A binder for this site on a leucine-rich repeat domain-containing protein faced a mixed chemical problem. The surface, built mostly from loops, placed acidic and basic side chains beside a patch of aromatic, aliphatic and glycine residues, so charged and nonpolar groups had to be accommodated close together.

Target sequence: MEEQVAILKNEDYSFRELNGGIAILDYTGKSTDIVIPDNINDKPVKYILREAFDNKGLKAVVLPKFLEYIDEDAFYKNEIKELVIPSKVKEIRGGAFGRNKIEKLIIEASITTIHMFCFVGNALTSIDLPKSVTTLYNDCFAENDFEELTIPEHITTLGSDSFKDSKKLKKVILPQKLEGSITGAFRGSGIDNIDFVLY

Starting 88-residue minibinder: GKPKMSLEEFKAKVLESFQHSADKGQKAVKEGKSVEEEKADVKEKLTYKVKTQAEKSSDEVGMSTEELLEIAQKIKKEVIKEKVEKIQ

Modelled complex:
């Protein structure tokens, strides 16, 4: 499998062809404010593979409009402040945006799950999740800056530690059906000092 | 039903993932990043990967998350000793 796939390079990217599109393997450029091209070699950029933009000092990233898949740790440990997940994305794997500076997150995609550690250690003060999202997996929003948090009714699963170490959290409004998940989801957030309001 | 992944396949997958992270840390140091900062960053990444690998693989391997955590922790310690601590 792997030996049949040529690794290609241009000025800024290591990539390969996959399913009629391009999969980015590594960012080799030097700019910290980047617009990832929608096409490379006249083929749509559909995949950003494991750790492709890991630890690159990125401050701003515009994701390509044909993107379908963002793999594990793809943008781990950068300095991204604002992020838009484009509409064709079908899956974002674990840790993909962990340890950034994200304070504004817009999800245009109809994804169903926020995977483990996906937004751990960012600067989020609120979440605006599309109605397609039903599952918040373990640690996915751990170590963020929420002060008041509303869990939407369409969320059916709060994973363990999903809001772990939310040190600024004062109030959580959540569906009554999720009451049993409180202790596990908000570990380390000072649960005794948080006003939990069920609806 | 039968497990979709053997324990040996799980171990190989975890080892490959942890070695990959260590190799990226070594590459970062060769590109001029701090040795001590990169060692710490790789160790932090491996710590959370122990959790993710065990939790996402529990059903496929047919073992409890706790059992897989112990196995992944052992692999983490080996990779730290054999690769991460040798970064320079």

All structures and binding outcomes described here were computed, and none was measured. The binder met the target through two helices and a loop. Each mutant was made from the current lead, initially the starting design, and compared with it. Edited positions always refer to the binder.

## Mutant 1: position 55

The edit was E to Q at position 55 in helix 2, where the glutamate rested against target M116 and hydrogen-bonded to target N138. Predicted binding was essentially unchanged, and the edit was not kept. Glutamine retained only the M116 contact, suggesting that the charge and hydrogen bond contributed little.

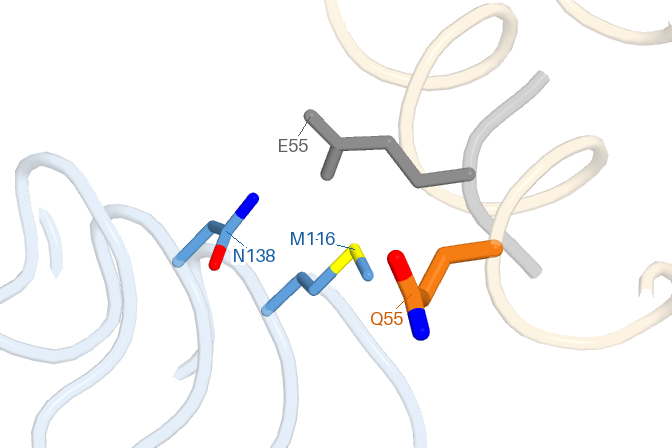
E to Q at position 55, with the old side chain in gray, the new one in orange, and target M116 and N138 in blue. The close-ups each come from a single predicted structure, whose polar contacts are dashed; the text goes by what most predictions agree on, which may be fewer bonds.

## Mutant 2: positions 21 and 28

Helix 1 received S to K at position 21 and A to H at position 28. The serine had hydrogen-bonded to target E51, while the alanine had no stable partner. The pair was predicted to be very harmful and was dropped. The model could not place the binder reliably. Crowding by the larger side chains was plausible, but neither edit could be singled out.

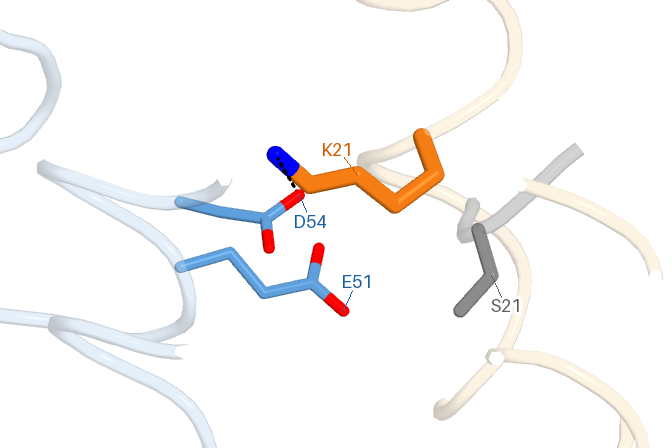
S to K at position 21, with target E51 and D54.

## Mutant 3: position 24

K to M at position 24 replaced a helix 1 lysine that formed a salt bridge with target D26, lay against target E51 and hydrogen-bonded to its backbone. The edit was predicted to be tolerated, and the current lead stood. Methionine kept the packing on E51, which binder H20 now shared. Relief of repulsion from nearby target K56 may have offset the lost polar contacts.

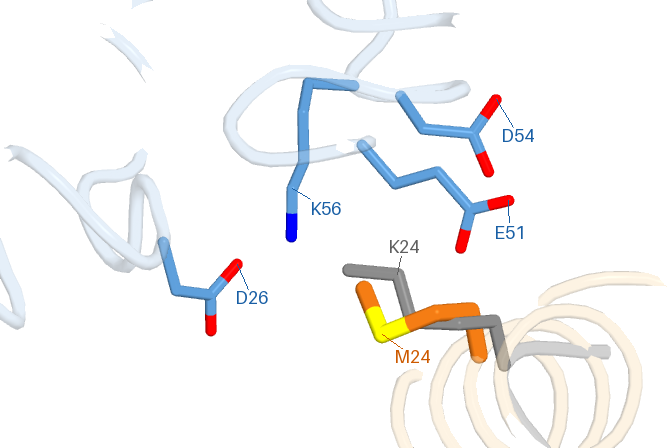
K to M at position 24, with target D26, E51, D54 and K56.

## Mutant 4: positions 44 and 52

This mutant combined E to K at position 44 with T to L at position 52, both in helix 2. The glutamate had paired with target R99, and the threonine had touched target M116 and F117. Predicted binding stayed about level, so neither edit was kept. Lysine found no regular partner, while leucine held both contacts and added target E72. The effects may have been small or may have cancelled.

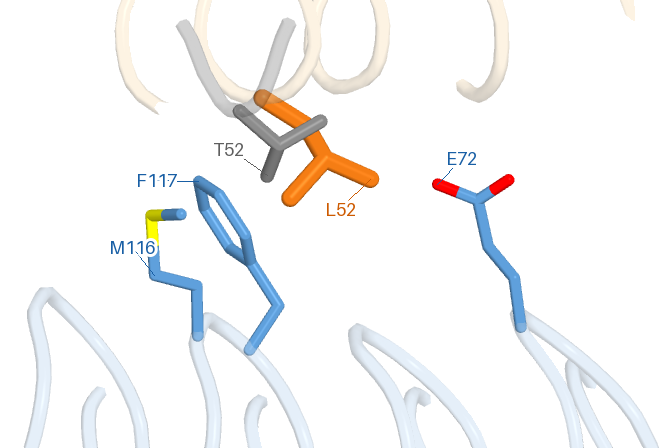
T to L at position 52, with target E72, M116 and F117.

## Mutant 5: position 33

In the binder's loop, K to T at position 33 replaced a lysine that hydrogen-bonded to the backbone and side chain of target N55. By the model, this mutant was less likely to bind, and it was set aside. No dependable bound arrangement emerged. Threonine was probably too short to reach N55.

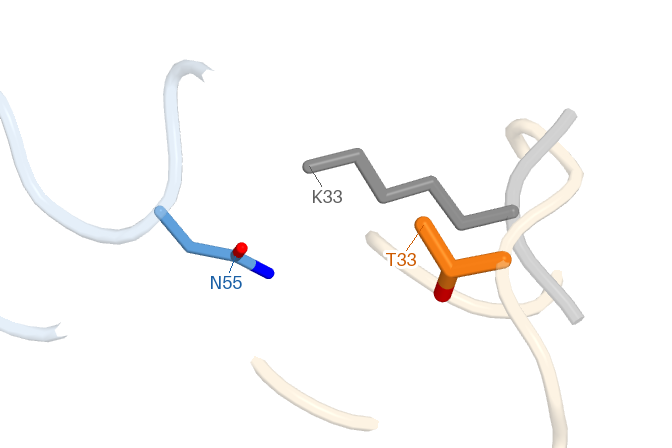
K to T at position 33, with target N55.

## Mutant 6: positions 27 and 49

K to Y at position 27 came with K to A at position 49. The first lysine had formed a salt bridge with target D26, and the second with target E51 and D73. Predicted binding was far weaker, and both edits were discarded. The binder's placement became uncertain. Removing positive charge opposite these acids was the likely cause, although each lysine's share was unresolved.

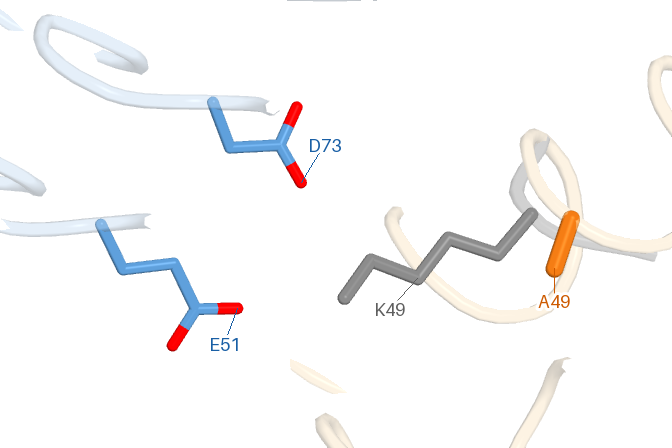
K to A at position 49, with target E51 and D73.

## Mutant 7: positions 20 and 55

The edits were H to E at position 20 and E to V at position 55. The helix 1 histidine had contacted target R50 and E51, and the glutamate target M116 and N138. Together they were predicted to be harmless, but were not adopted. Valine still touched M116, while binder E20 paired with R50 but sat near the like charge of target E51.

Nearby contacts shifted: binder E16 lost R50, binder S21 lost E51, binder K24 moved its salt bridge from target D26 to E51, and binder K45 gained target D73. The polar network appeared to have traded partners without net gain.

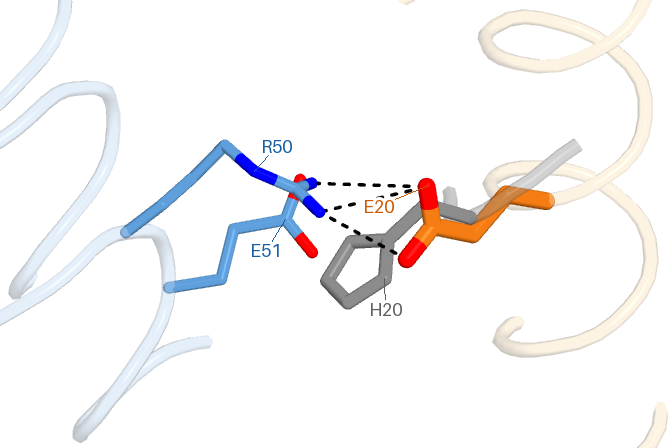
H to E at position 20, with target R50 and E51.

## Mutant 8: position 56

K to R at position 56 altered a helix 2 lysine that formed a salt bridge with target E72. The model rated binding about as likely as before, leaving the current lead in place. Arginine gave up E72 and lay against target R93, where the added packing may have been balanced by charge repulsion and the lost bridge.

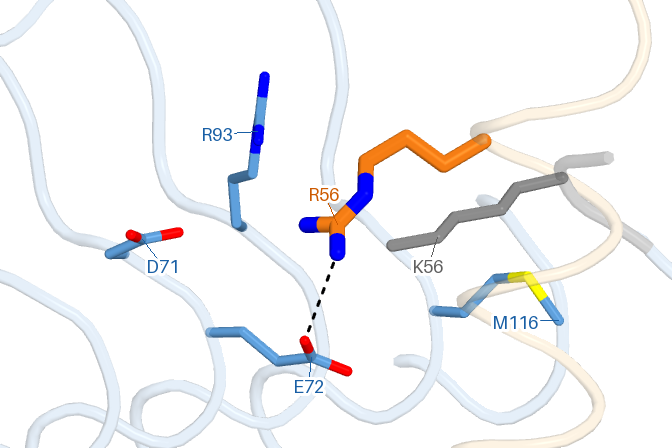
K to R at position 56, with target D71, E72, R93 and M116.

## Mutant 9: position 45

K to N at position 45 replaced a helix 2 lysine that bridged target E51 and D54 and leaned on target Y76. This edit was predicted to be severely damaging and was rejected. The complex could not be modelled with confidence. Asparagine, short and neutral, presumably supplied neither the charge for the acids nor the hydrocarbon stem for the ring.

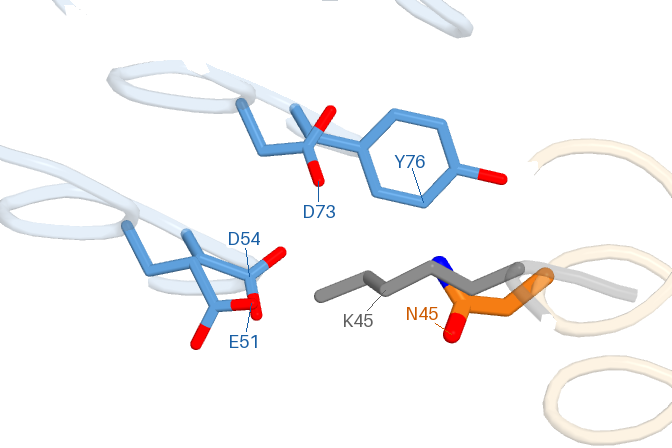
K to N at position 45, with target E51, D54, D73 and Y76.

## Mutant 10: position 56

K to Y at position 56 exchanged the lysine paired with target E72 for an aromatic residue. Predicted binding was stronger, and this mutant became the current lead. Tyrosine packed against target R93 and hydrogen-bonded to the backbone of target G94. Binder K49, T52 and Q53 took up polar contacts with E72, while binder E55 lost target N138. A neutral ring probably suited R93 because it offered packing without the repulsion that arginine had brought.

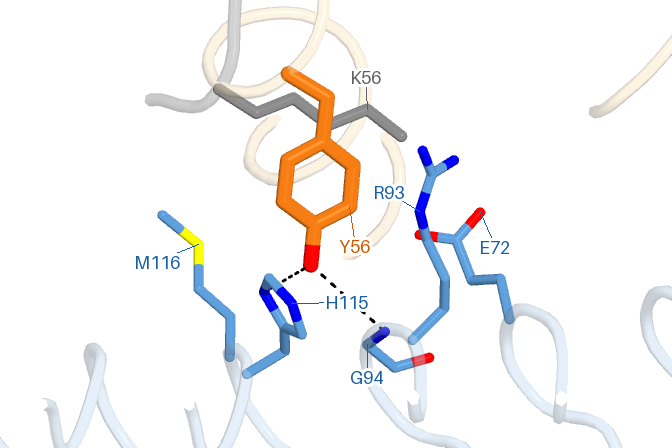
K to Y at position 56, with target E72, R93, G94, H115 and M116.

## Mutant 11: position 16

E to Q at position 16 neutralized the helix 1 partner in a salt bridge with target R50. The edit was predicted to be harmful and was not retained. Glutamine made no lasting contact, and binder K24 lost its bridge to target D26. Because glutamine and glutamate are similar in size, charge was probably what mattered.

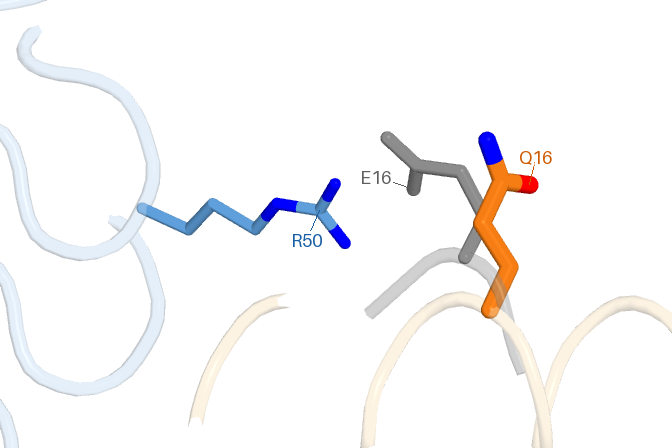
E to Q at position 16, with target R50.

## Mutant 12: position 56

Y to S at position 56 replaced the tyrosine contacting target R93 and G94. Weaker binding was predicted, so tyrosine stayed. Serine did not engage the target consistently, and binder K49 and Q53 lost their bonds to target E72. A hydroxyl was apparently insufficient without the ring's reach and surface.

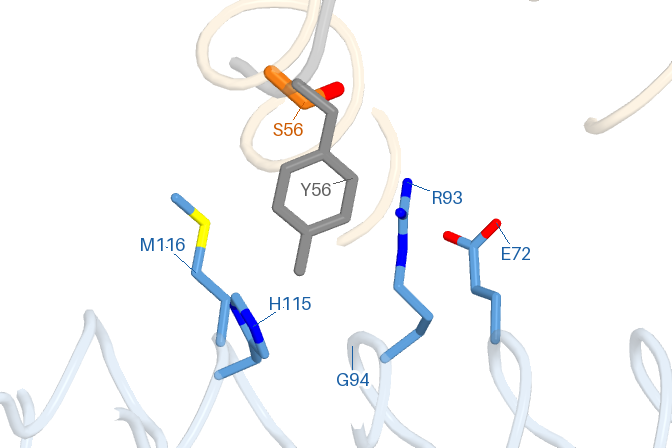
Y to S at position 56, with target E72, R93, G94, H115 and M116.

## Mutant 13: position 33

K to S at position 33 shortened the loop residue that hydrogen-bonded to target N55. The model judged this mutant less likely to bind, and lysine was retained. Serine had no persistent target contact. Together with the threonine result, this suggested that small polar residues lacked the length or charge needed here.

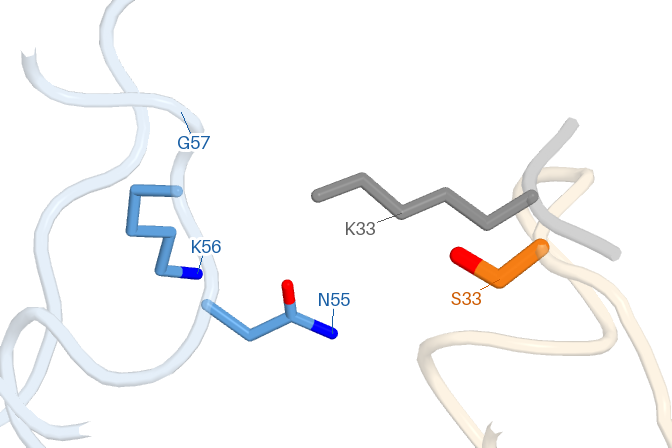
K to S at position 33, with target N55, K56 and G57.

## Mutant 14: positions 41 and 45

D to G at position 41 was combined with K to N at position 45. The aspartate had paired with target K77, and the lysine with target E51 and D54. Predicted binding was much weaker, and the pair was dropped. No reliable complex was obtained. The position 45 edit had been very harmful alone in the earlier prediction and could have explained this, leaving any cost of a flexible glycine in helix 2 unknown.

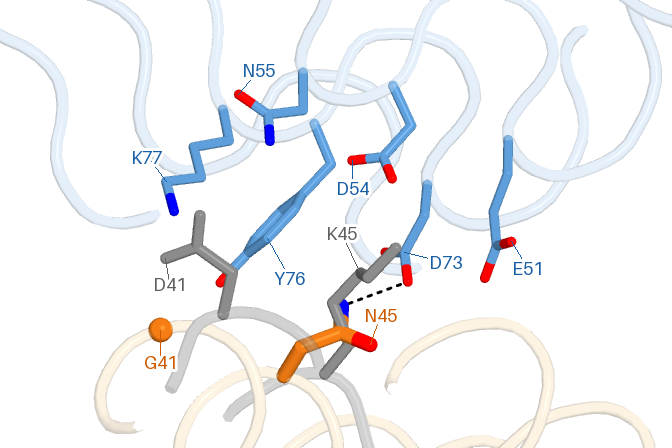
D to G at position 41 and K to N at position 45, with target E51, D54, N55, D73, Y76 and K77.

## Mutant 15: position 48

Y to W at position 48 enlarged a helix 2 residue that hydrogen-bonded to target D73 and lay against target D73, Y76, G95 and F117. The edit was predicted to be highly advantageous, and the mutant became the current lead. Tryptophan left D73, kept the other partners and reached target G98 and V120. Its broader ring probably covered this nonpolar patch more fully, with the glycines leaving room for close approach. That apparently outweighed the loss of bonds from binder K49 to target E51 and from binder Y56 to target G94.

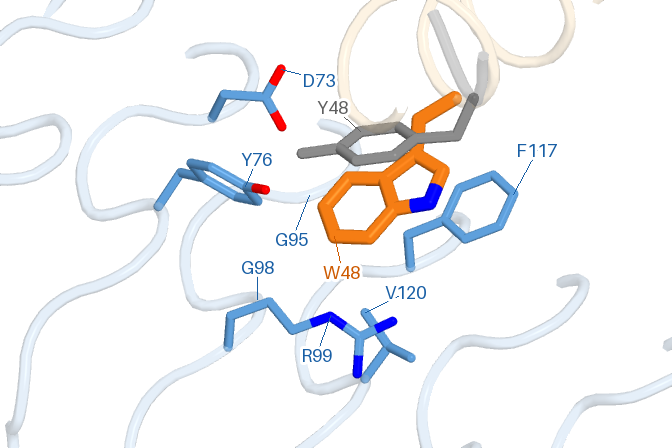
Y to W at position 48, with target D73, Y76, G95, G98, R99, F117 and V120.

## Mutant 16: positions 24 and 55

K to R at position 24 accompanied E to D at position 55. The lysine had engaged target D26 and E51, and the glutamate had touched target M116. The pair was predicted to be helpful, and both edits entered the current lead. Arginine preserved the lysine's contacts and added a salt bridge to target D54, while aspartate stayed on M116. Binder Y56 regained target G94 and lost contact with target H115. Arginine's broad charged group, spanning D26 and D54, offered a plausible explanation, but neither edit was tested alone.

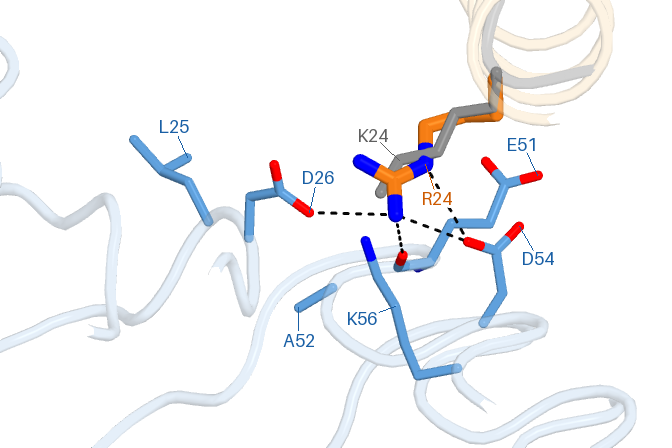
K to R at position 24, with target L25, D26, E51, A52, D54 and K56.

## Mutant 17: positions 48 and 52

This mutant carried W to V at position 48 and T to R at position 52. Tryptophan had covered the patch around target Y76 and F117, and threonine had contacted target E72, M116 and F117. By the model, binding was far less likely, and the current lead stood. Valine reached only F117, whereas arginine bridged target E72 and D73 and touched target G94 and M116. Binder K51 also gained bridges to target D139 and D161. The new charge pairs seemingly could not replace the aromatic packing, though arginine may have carried its own cost.

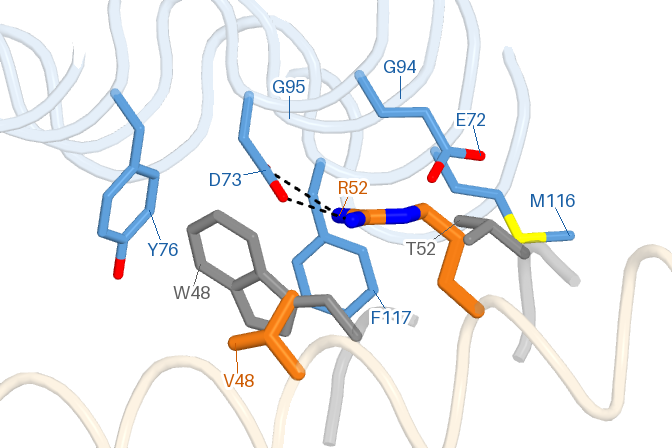
W to V at position 48 and T to R at position 52, with target E72, D73, Y76, G94, G95, M116 and F117.

## Mutant 18: positions 20 and 33

H to E at position 20 was joined by K to T at position 33. The histidine had rested on target R50 and E51, and the lysine had bonded to target N55. The combination was predicted to be very damaging and was rejected. Threonine lost N55, and binder E20 paired with R50 in place of binder E16. Binder R24 also lost target D54. The loop edit probably contributed, given its earlier result, but the share of the glutamate, tolerated in another pairing, was unclear.

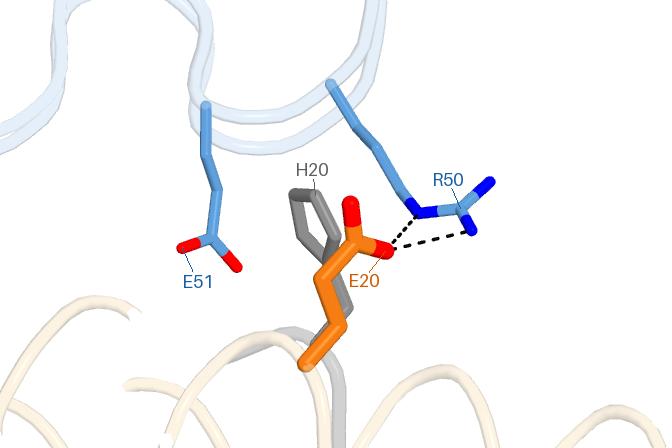
H to E at position 20, with target R50 and E51.

## What the predictions favored

The best design overall was mutant 16, with far stronger predicted binding than the start. It carried K to R at position 24, Y to W at position 48, E to D at position 55 and K to Y at position 56.

Final sequence: GKPKMSLEEFKAKVLESFQHSADRGQKAVKEGKSVEEEKADVKEKLTWKVKTQADYSSDEVGMSTEELLEIAQKIKKEVIKEKVEKIQ

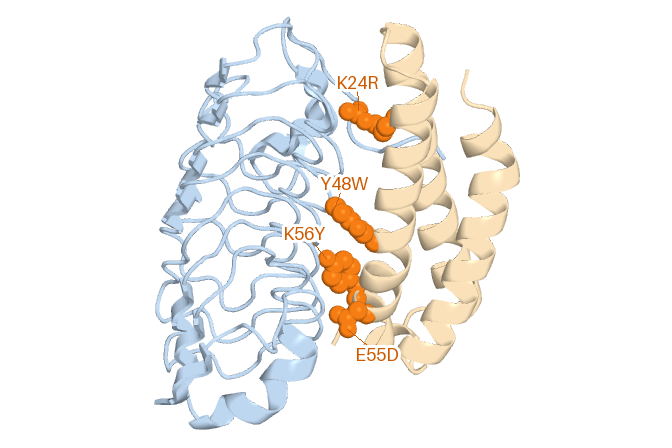
The final complex, with the target in pale blue, the binder in pale orange and the side chains that differ from the start as orange spheres.

The predictions favored large aromatic residues on helix 2: tryptophan at position 48 over target Y76, G95, G98, F117 and V120, and tyrosine at position 56 against target R93. Opposite the target's acids they favored long, positive side chains, most clearly binder K45 between target E51 and D54. Binder R24, K27 and K49 fitted that pattern, although their support came from paired edits and position 24 also accepted methionine. Lysine at position 33 for target N55 and a negative charge at position 16 for target R50 were preferred as well, while position 55 accepted varied side chains.

The predictions argued against short residues at positions 33, 45 and 56, and against neutralizing position 16. They also disfavored enlarging positions 21 and 28 together, removing both lysines at positions 27 and 49, and trading the ring at position 48 for salt bridges at position 52.